User: The target is an Mss4-like protein from Marasmiineae: MPHKGSCLCGETTIELESTHADQIVCHCTDCRQTSGSAFSTNVLAPKKGVTIKGPVKEYKITAASGNTVTRVFCSNCGSAISHLAAPFGDAQAIQTGNFADFAKIPINTELFVKDRWSGLTPIAHAAQVQAMP

The starting nanobody, our first template, is: QVQLQESGGGLVQPGGSLRLSCAASGFTFSEYYMYWVRQAPEKGLEWVSTIRDDGSSAYYKDSVKGRFTVSRDNAKNTLYLQMNSLKPEDAAQYYCARDINPKYPIFSLPYRGQGTQVTVSS

Structure prediction before any mutation:
Amino acid sequence: MPHKGSCLCGETTIELESTHADQIVCHCTDCRQTSGSAFSTNVLAPKKGVTIKGPVKEYKITAASGNTVTRVFCSNCGSAISHLAAPFGDAQAIQTGNFADFAKIPINTELFVKDRWSGLTPIAHAAQVQAMP
Amino acid sequence: QVQLQESGGGLVQPGGSLRLSCAASGFTFSEYYMYWVRQAPEKGLEWVSTIRDDGSSAYYKDSVKGRFTVSRDNAKNTLYLQMNSLKPEDAAQYYCARDINPKYPIFSLPYRGQGTQVTVSS
């Protein structure tokens, strides 16, 4: 398994079979509120290769884009685990903050850069996308 | 090098239909998921549709579901968007798009053509 992660309390675990050389920052308000931070860090991984075990809950919301987004979080400690939306097809967005090894993986894309906080600068060499799912 | 060329846009009345085509070259088309995105004046890019590399599954923005159909012909390296029951809010520049990765997208969609304009007159 290329990547293993866990939530803050350790009770929810995540395993990714897929190998990821890059990750994504999202600056949208929903990502900020679900992560409790200025942005979220994510990868899009095929659903078939993602194993989430332990106590989770889902929360569904209609994003500003008009797409329904399902947010998955640890029901014990609240750690954001993943989210799903129709633009992702048969993939889901996995919150990489729960994986220690993603500290070494470069960010290739910033999404919703219209919402980036003024105290942050663009990440060098990352694609800058104003709004997308 | 990756090339995408959209065609088939034009002016239609509300309730009308258009069929967009996208000719792809410079990569193994059949290995990549493909996307339709659109942009109206003074708005950001908006995702419209996704289709799997083999065409087995297709996904749509809620506001176009039931009206738009994405398809592909891997033998001809061509992506299609059939747009029925067009509304004024569908007027935009339409782009076919490909991501960097075929299997594990990063959803930046850096490969796009010049686009084709769809105008819906009231």
């Amino acid at each position: 398994m290329p990547h293993k992660g866990s939530c803050l309390c350790g009770e929810t675990t995540i395993e990714l079979e897929s190998t990821h050389a890059d990750q994504i920052v999202c600056h949208c308000t929903d990502c900020r509120q679900t992560s409790g931070s200025a942005f979220s860090t994510n990868v899009l991984a095929p659903k078939k290769g993602v194993t989430i075990k332990g106590p989770v809950k889902e929360y569904k919301i209609t994003a500003a884009s008009g797409n329904t987004v399902t947010r998955v979080f640890c029901s014990n400690c609240g750690s954001a685990i993943s989210h799903l939306a129709a633009p992702f097809g048969d993939a889901q967005a996995i919150q990489t903050g729960n994986f220690a090894d993603f500290a070494k993986i470069p960010i290739n894309t910033e999404l919703f850069v219209k919402d980036r906080w003024s105290g942050l600068t663009p990440i060098a060499h990352a694609a800058q996308v104003q709004a997308m799912p | 090098q990756v090339q995408l060329q959209e065609s088939g846009g034009g002016l239609v009345q509300p309730g009308g239909s258009l069929r967009l085509s996208c000719a792809a070259s410079g990569f193994t088309f059949s290995e990549y998921y493909m996307y339709w995105v659109r942009q109206a004046p003074e708005k950001g890019l908006e995702w419209v549709s996704t289709i799997r590399d083999d065409g087995s599954s297709a996904y749509y923005k809620d506001s176009v579901k039931g009206r738009f159909t994405v398809s592909r012909d891997n033998a001809k390296n061509t992506l299609y968007l059939q747009m029925n029951s067009l509304k004024p809010e569908d007027a935009a520049q339409y782009y076919c798009a490909r991501d960097i990765n075929p299997k594990y997208p990063i959803f930046s969609l850096p490969y796009r053509g010049q686009g084709t304009q769809v105008t819906v007159s009231s």

Advisor: All structures and effects on binding here are a model's predictions, presumably reasonable but not measured.

User: Would a variant with binder swaps Tyr35 to Val and Tyr104 to Gln outcompete the template?

Advisor: No, it is predicted to lose. In the template, Tyr35 in CDR1 grazes target Pro87, and Tyr104 in CDR3 rests against target Pro46. The variant has no reliable pose. Losing ring contacts with these prolines may hurt, but the two swaps cannot be judged separately.

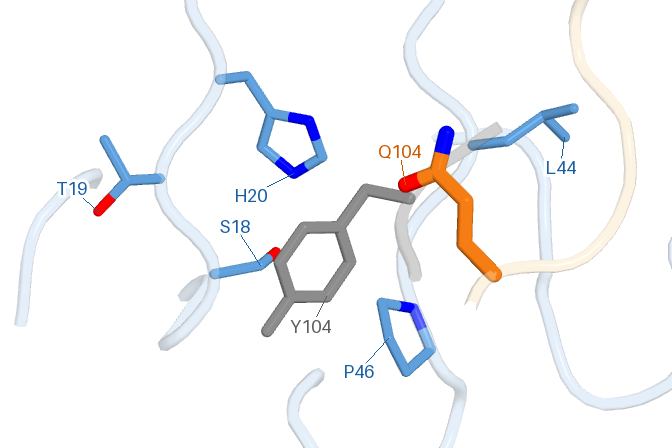
Tyr104 to Gln is overlaid on the template's pose, with the old side chain gray, the new one orange, and target residues including Leu44 and Pro46 blue. Throughout, dashed lines are the polar contacts of just the one model drawn; the text counts only contacts that most of the models share.

User: Will Ile106 to Leu with Leu109 to Ile let the binder engage the target more strongly?

Advisor: No, less strongly in the prediction. These CDR3 residues meet target Ile24 and Met132, respectively. Both swaps preserve size and hydrophobicity, so branching may matter, though the new contacts are uncertain.

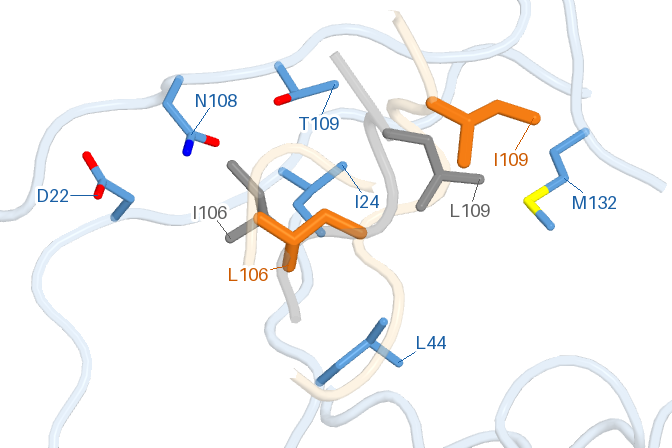
Ile106 to Leu and Leu109 to Ile are shown with target Ile24, Leu44 and Met132.

User: What do Ala58 to Thr and Ser108 to Asp do to affinity?

Advisor: They sharply lower the predicted affinity. Binder Ala58 in CDR2 has no consistent partner, while Ser108 in CDR3 brushes target Thr109, Ala127 and Val129. A charge may be costly against this largely nonpolar strand surface, but the variant cannot be placed reliably, and Thr58 could contribute.

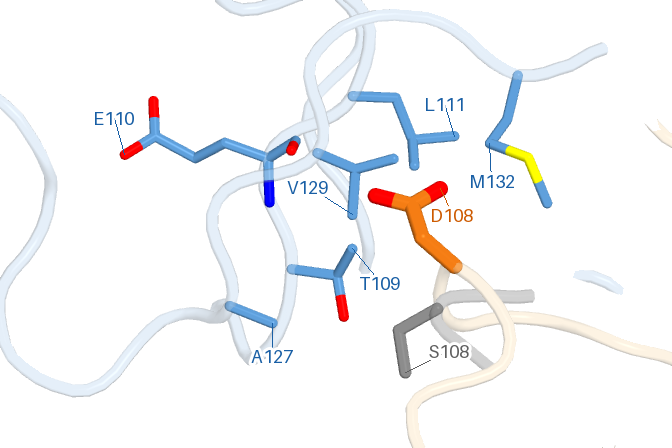
Ser108 to Asp is overlaid on the template's pose near target Thr109, Ala127 and Val129.

User: Does Tyr59 to Asn with Ile106 to Leu reduce affinity?

Advisor: Yes, modelled affinity falls steeply. Binder Tyr59 in CDR2 lies against target Gly89, and Ile106 against target Ile24. No clear pose emerges for the variant. Asn may be too small to replace a ring lying along a glycine, although Leu106 may share the blame.

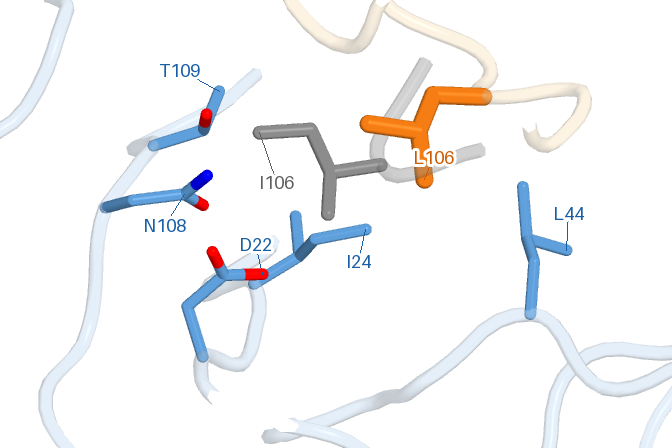
Ile106 to Leu is shown with target Asp22, Ile24 and Leu44.

User: Can Phe107 to Ser be regarded as beneficial for engaging the target?

Advisor: No, it is predicted to be highly detrimental. Phe107 reaches from CDR3 to target Leu44, Pro87, Met132 and Pro133. Serine's placement is unresolved, but so small and polar a residue probably leaves that hydrophobic patch uncovered.

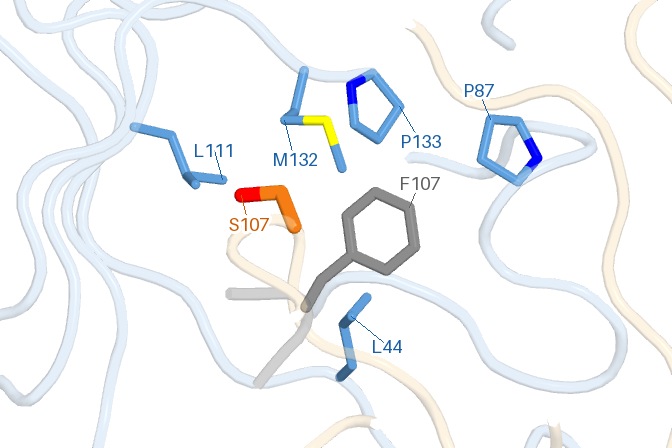
Phe107 to Ser is overlaid on the template's pose among target Leu44, Pro87, Met132 and Pro133.

User: Tighter or looser binding after Phe107 to Tyr?

Advisor: Looser, by prediction, though less drastically than with Ser. Tyr keeps the ring that meets the target's hydrophobic patch and adds a hydroxyl. That group may be hard to accommodate in this template, but there is no dependable pose to confirm it.

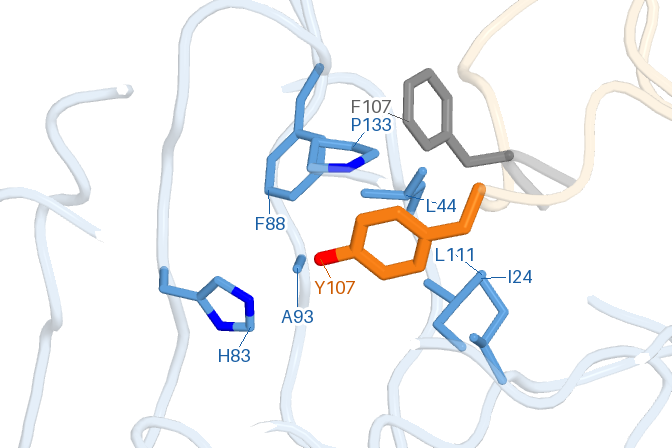
Phe107 to Tyr is overlaid on the template's pose near target Leu44, Phe88 and Pro133.

User: Would the Ser108 to Lys variant outcompete the template?

Advisor: No, it is expected to lose. Binder Ser108 sits at the edge of contact with target Thr109, Ala127 and Val129. Where Lys would settle is unclear, but its length and charge may both suit this surface poorly.

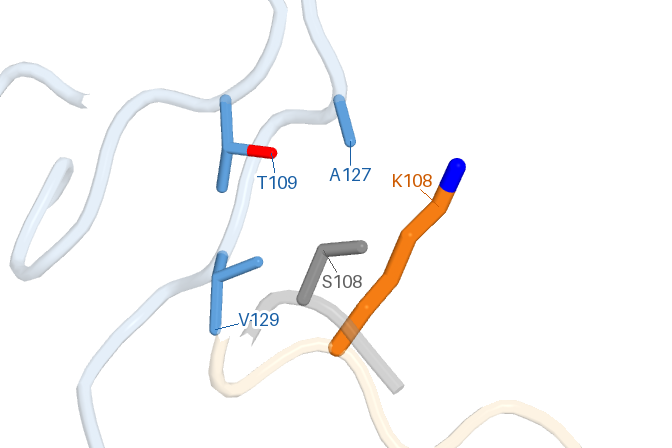
Ser108 to Lys is shown with target Thr109, Ala127 and Val129.

User: Will Thr50 to Trp let the binder engage more strongly?

Advisor: No, predicted binding is much weaker. Thr50 in CDR2 just reaches target Pro87. The variant finds no convincing pose, perhaps because the bulky indole crowds that part of the target.

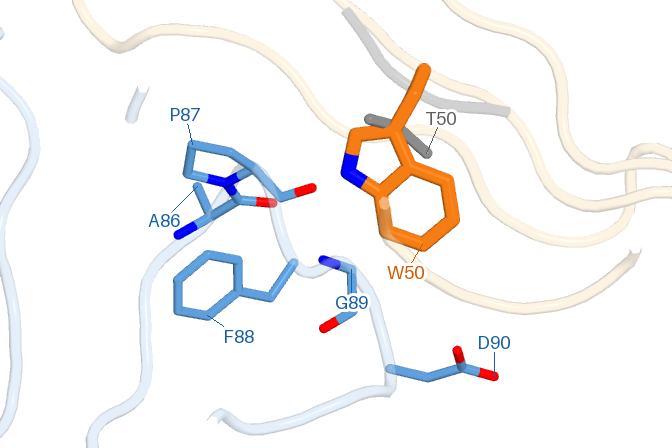
Thr50 to Trp is overlaid on the template's pose beside target Ala86, Pro87 and Phe88.

User: What do Tyr59 to Arg and Pro105 to Phe do to affinity?

Advisor: They lower the computed affinity greatly. Binder Tyr59 covers target Gly89, and Pro105 in CDR3 leans on target Leu44. The swaps remove a flat ring at one site and a backbone restraint at the other. Either could matter, and the new contacts are unresolved.

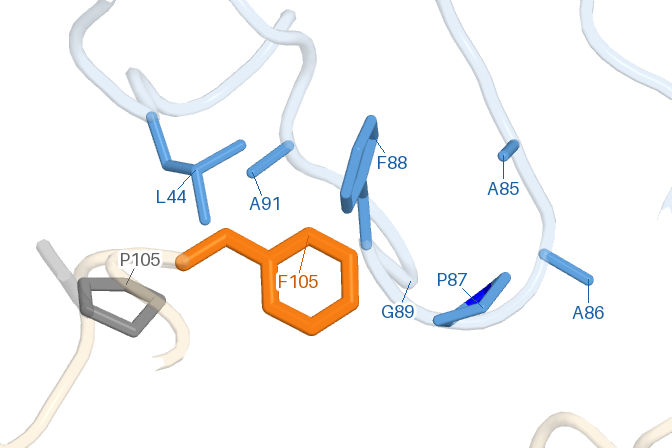
Pro105 to Phe is overlaid on the template's pose near target Leu44, Phe88 and Ala91.

User: Does Thr50 to Ser with Arg52 to Gly reduce affinity?

Advisor: No, predicted affinity holds about steady, and the starting design remains the template. Binder Ser50 grazes target Pro87 as Thr does. Gly52 gives up the CDR2 arginine's salt bridge to target Asp90, while framework Trp47 gains contact with target Asn67. Either the bridge contributes little or the other changes offset its loss.

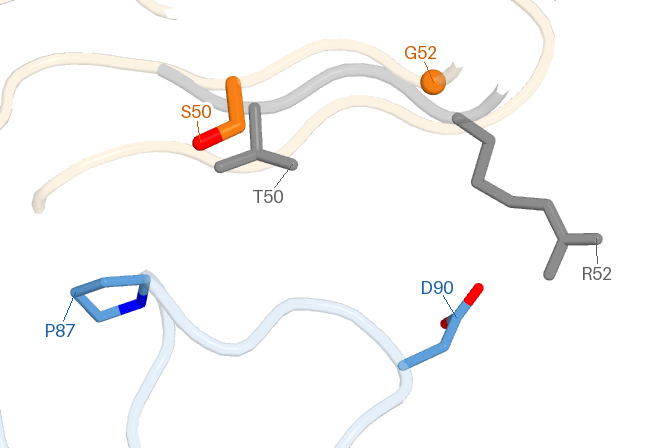
Thr50 to Ser and Arg52 to Gly are shown with target Pro87 and Asp90.

User: Can Phe107 to Tyr together with Leu109 to Val be regarded as beneficial?

Advisor: Yes, the pair is predicted to help, and this variant becomes the template. The pose shifts. Binder Tyr107 keeps target Pro87 and Pro133, trading Leu44 and Met132 for Phe88, and binder Val109 meets target Pro133 instead of Met132. Binder Pro105 moves from target Leu44 to Phe88 and Ala91, and binder Tyr59 gains target Asp90.

Since Tyr107 alone is unfavorable, its effect may depend on its neighbors. The smaller Val109 perhaps lets the loop settle differently.

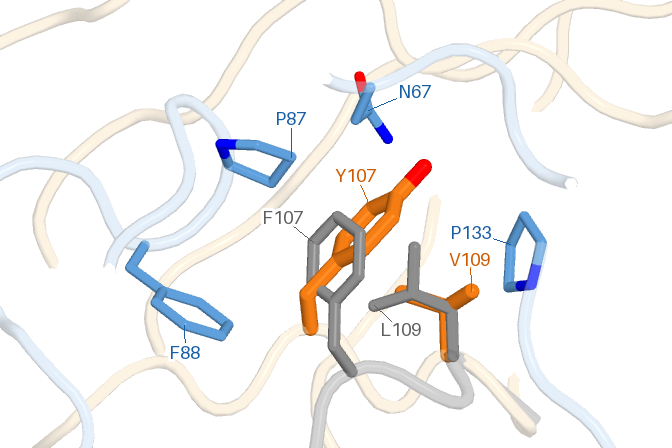
Phe107 to Tyr and Leu109 to Val are shown with target Pro87, Phe88 and Pro133, with the old binder overlaid on the new pose.

User: Tighter or looser after Ile106 to Gln and Ser108 to Ala?

Advisor: Tighter, as modelled, so both swaps join the template. Before them, binder Ile106 lies against target Ile24, Leu44 and Leu111. Gln106 keeps the Ile24 contact and hydrogen bonds to target Asp22 and the backbones of Asp22 and Leu44. Binder Ala108 sits against target Thr109, whereas Ser only skims target Leu111, Val129 and Met132.

The pose shifts again. Binder Asn101 gains hydrogen bonds to target Asp22 and Asn108, and framework Val37 reaches target Pro133. Binder Tyr33 and Arg52 release target Asp90, and binder Tyr104 leaves target Pro46. An amide plausibly satisfies polar groups that Ile cannot, while Ala suits the strand surface, but neither swap earns the credit alone.

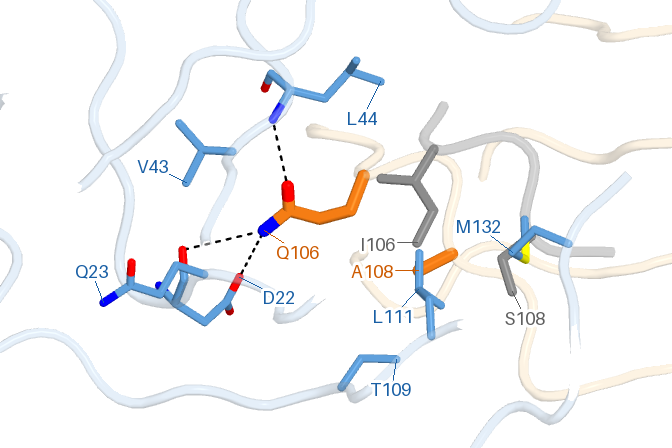
Ile106 to Gln and Ser108 to Ala are shown with target Asp22, Leu44 and Thr109.

User: Would a variant with Thr50 to Ile and Val109 to Ile outcompete the template?

Advisor: No, it is predicted to lose badly. Binder Thr50 now hydrogen bonds to the backbone of target Pro87, and Val109 touches target Met132. Ile50 lacks the hydroxyl and adds bulk, a plausible cause, though Ile109 may also hurt and the variant's pose is uncertain.

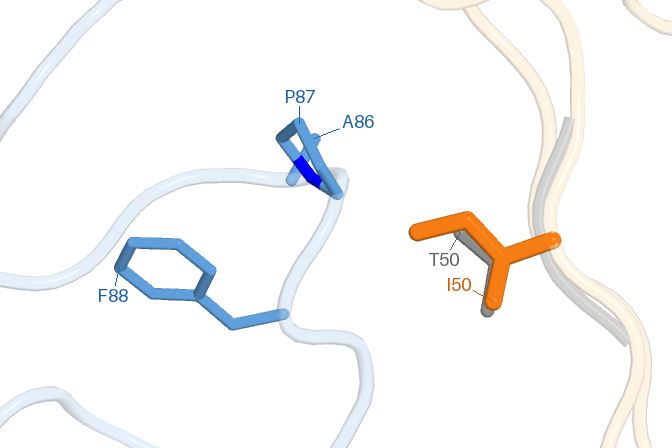
Thr50 to Ile is overlaid on the template's pose beside target Ala86, Pro87 and Phe88.

User: Will Tyr59 to Lys with Gln106 to Leu let the binder engage more strongly?

Advisor: No, far less strongly in the prediction. Binder Tyr59 lies along target Gly89 and Asp90, hydrogen bonding to the latter, and Gln106 bonds to target Asp22 and the Leu44 backbone. The variant lacks a trustworthy pose, but Lys has no ring and Leu no side-chain amide, so both sites may suffer.

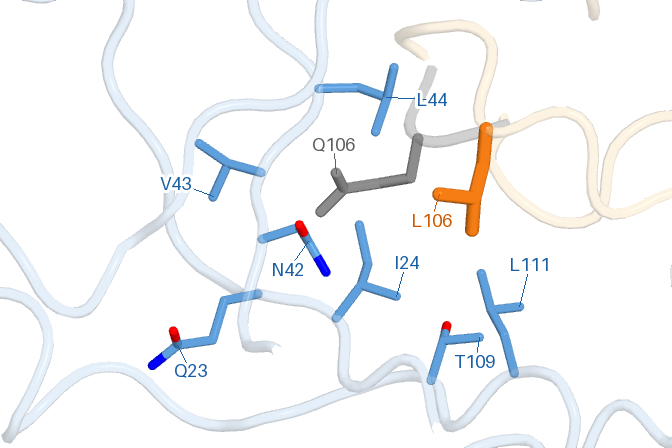
Gln106 to Leu is shown with target Gln23, Ile24 and Leu44.

User: What does Val109 to Leu do to affinity?

Advisor: It raises the predicted affinity, and the swap is kept. Binder Val109 touches target Met132, while the longer Leu spans Met132 and Pro133, probably covering them better. Tyr107 with Leu109 is unfavorable in the starting design, so Gln106 and Ala108 appear to change what fits here.

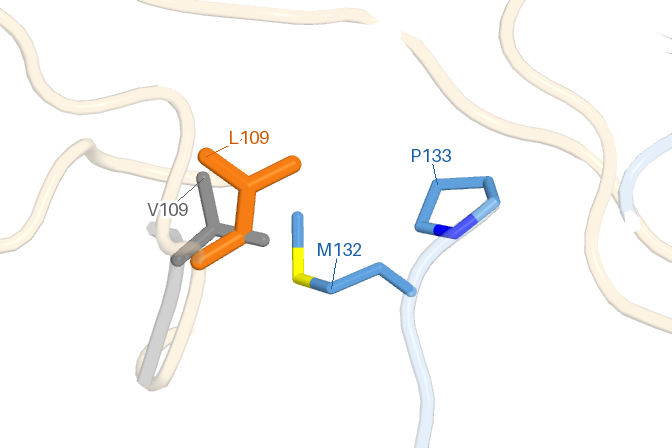
Val109 to Leu is shown with target Met132 and Pro133.

User: Which design ranks best overall?

Advisor: The one with that swap: QVQLQESGGGLVQPGGSLRLSCAASGFTFSEYYMYWVRQAPEKGLEWVSTIRDDGSSAYYKDSVKGRFTVSRDNAKNTLYLQMNSLKPEDAAQYYCARDINPKYPQYALPYRGQGTQVTVSS

It differs from the start by Ile106 to Gln, Phe107 to Tyr and Ser108 to Ala. It is predicted to bind far better, with a confidently modelled interface.

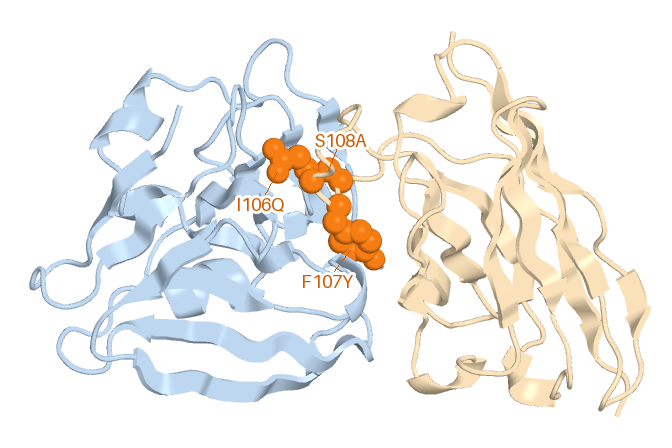
The whole complex shows the target pale blue and the binder pale orange, with binder Gln106, Tyr107 and Ala108 as orange spheres.

User: What does this target want from a binder?

Advisor: The predictions favor an interface led by CDR3. An aromatic ring at binder position 107, Tyr when its neighbors suit it, covers target Pro87, Phe88 and Met132 and hydrogen bonds to the Pro133 backbone. Amides at binder 101 and 106 serve the polar patch around target Asp22. Small Ala108 fits against target Thr109, Pro105 against target Leu44, and Leu109 joins framework Val37 and Leu45 around target Pro133.

Alongside, the predictions favor binder Trp47 on target Ala86 and Pro87, a small hydroxyl-bearing residue at binder 50, and Tyr59 along target Gly89 and Asp90. The salt bridge from binder Arg52 looks dispensable.

In the binder, they disfavor bulk at 50, losing the ring at 107 and charge at 108. Leu106 and replacements for Tyr59 also look unfavorable, though only paired swaps support this. Positions 106 to 109 are best judged together, because a swap's predicted effect there can reverse with its neighbors.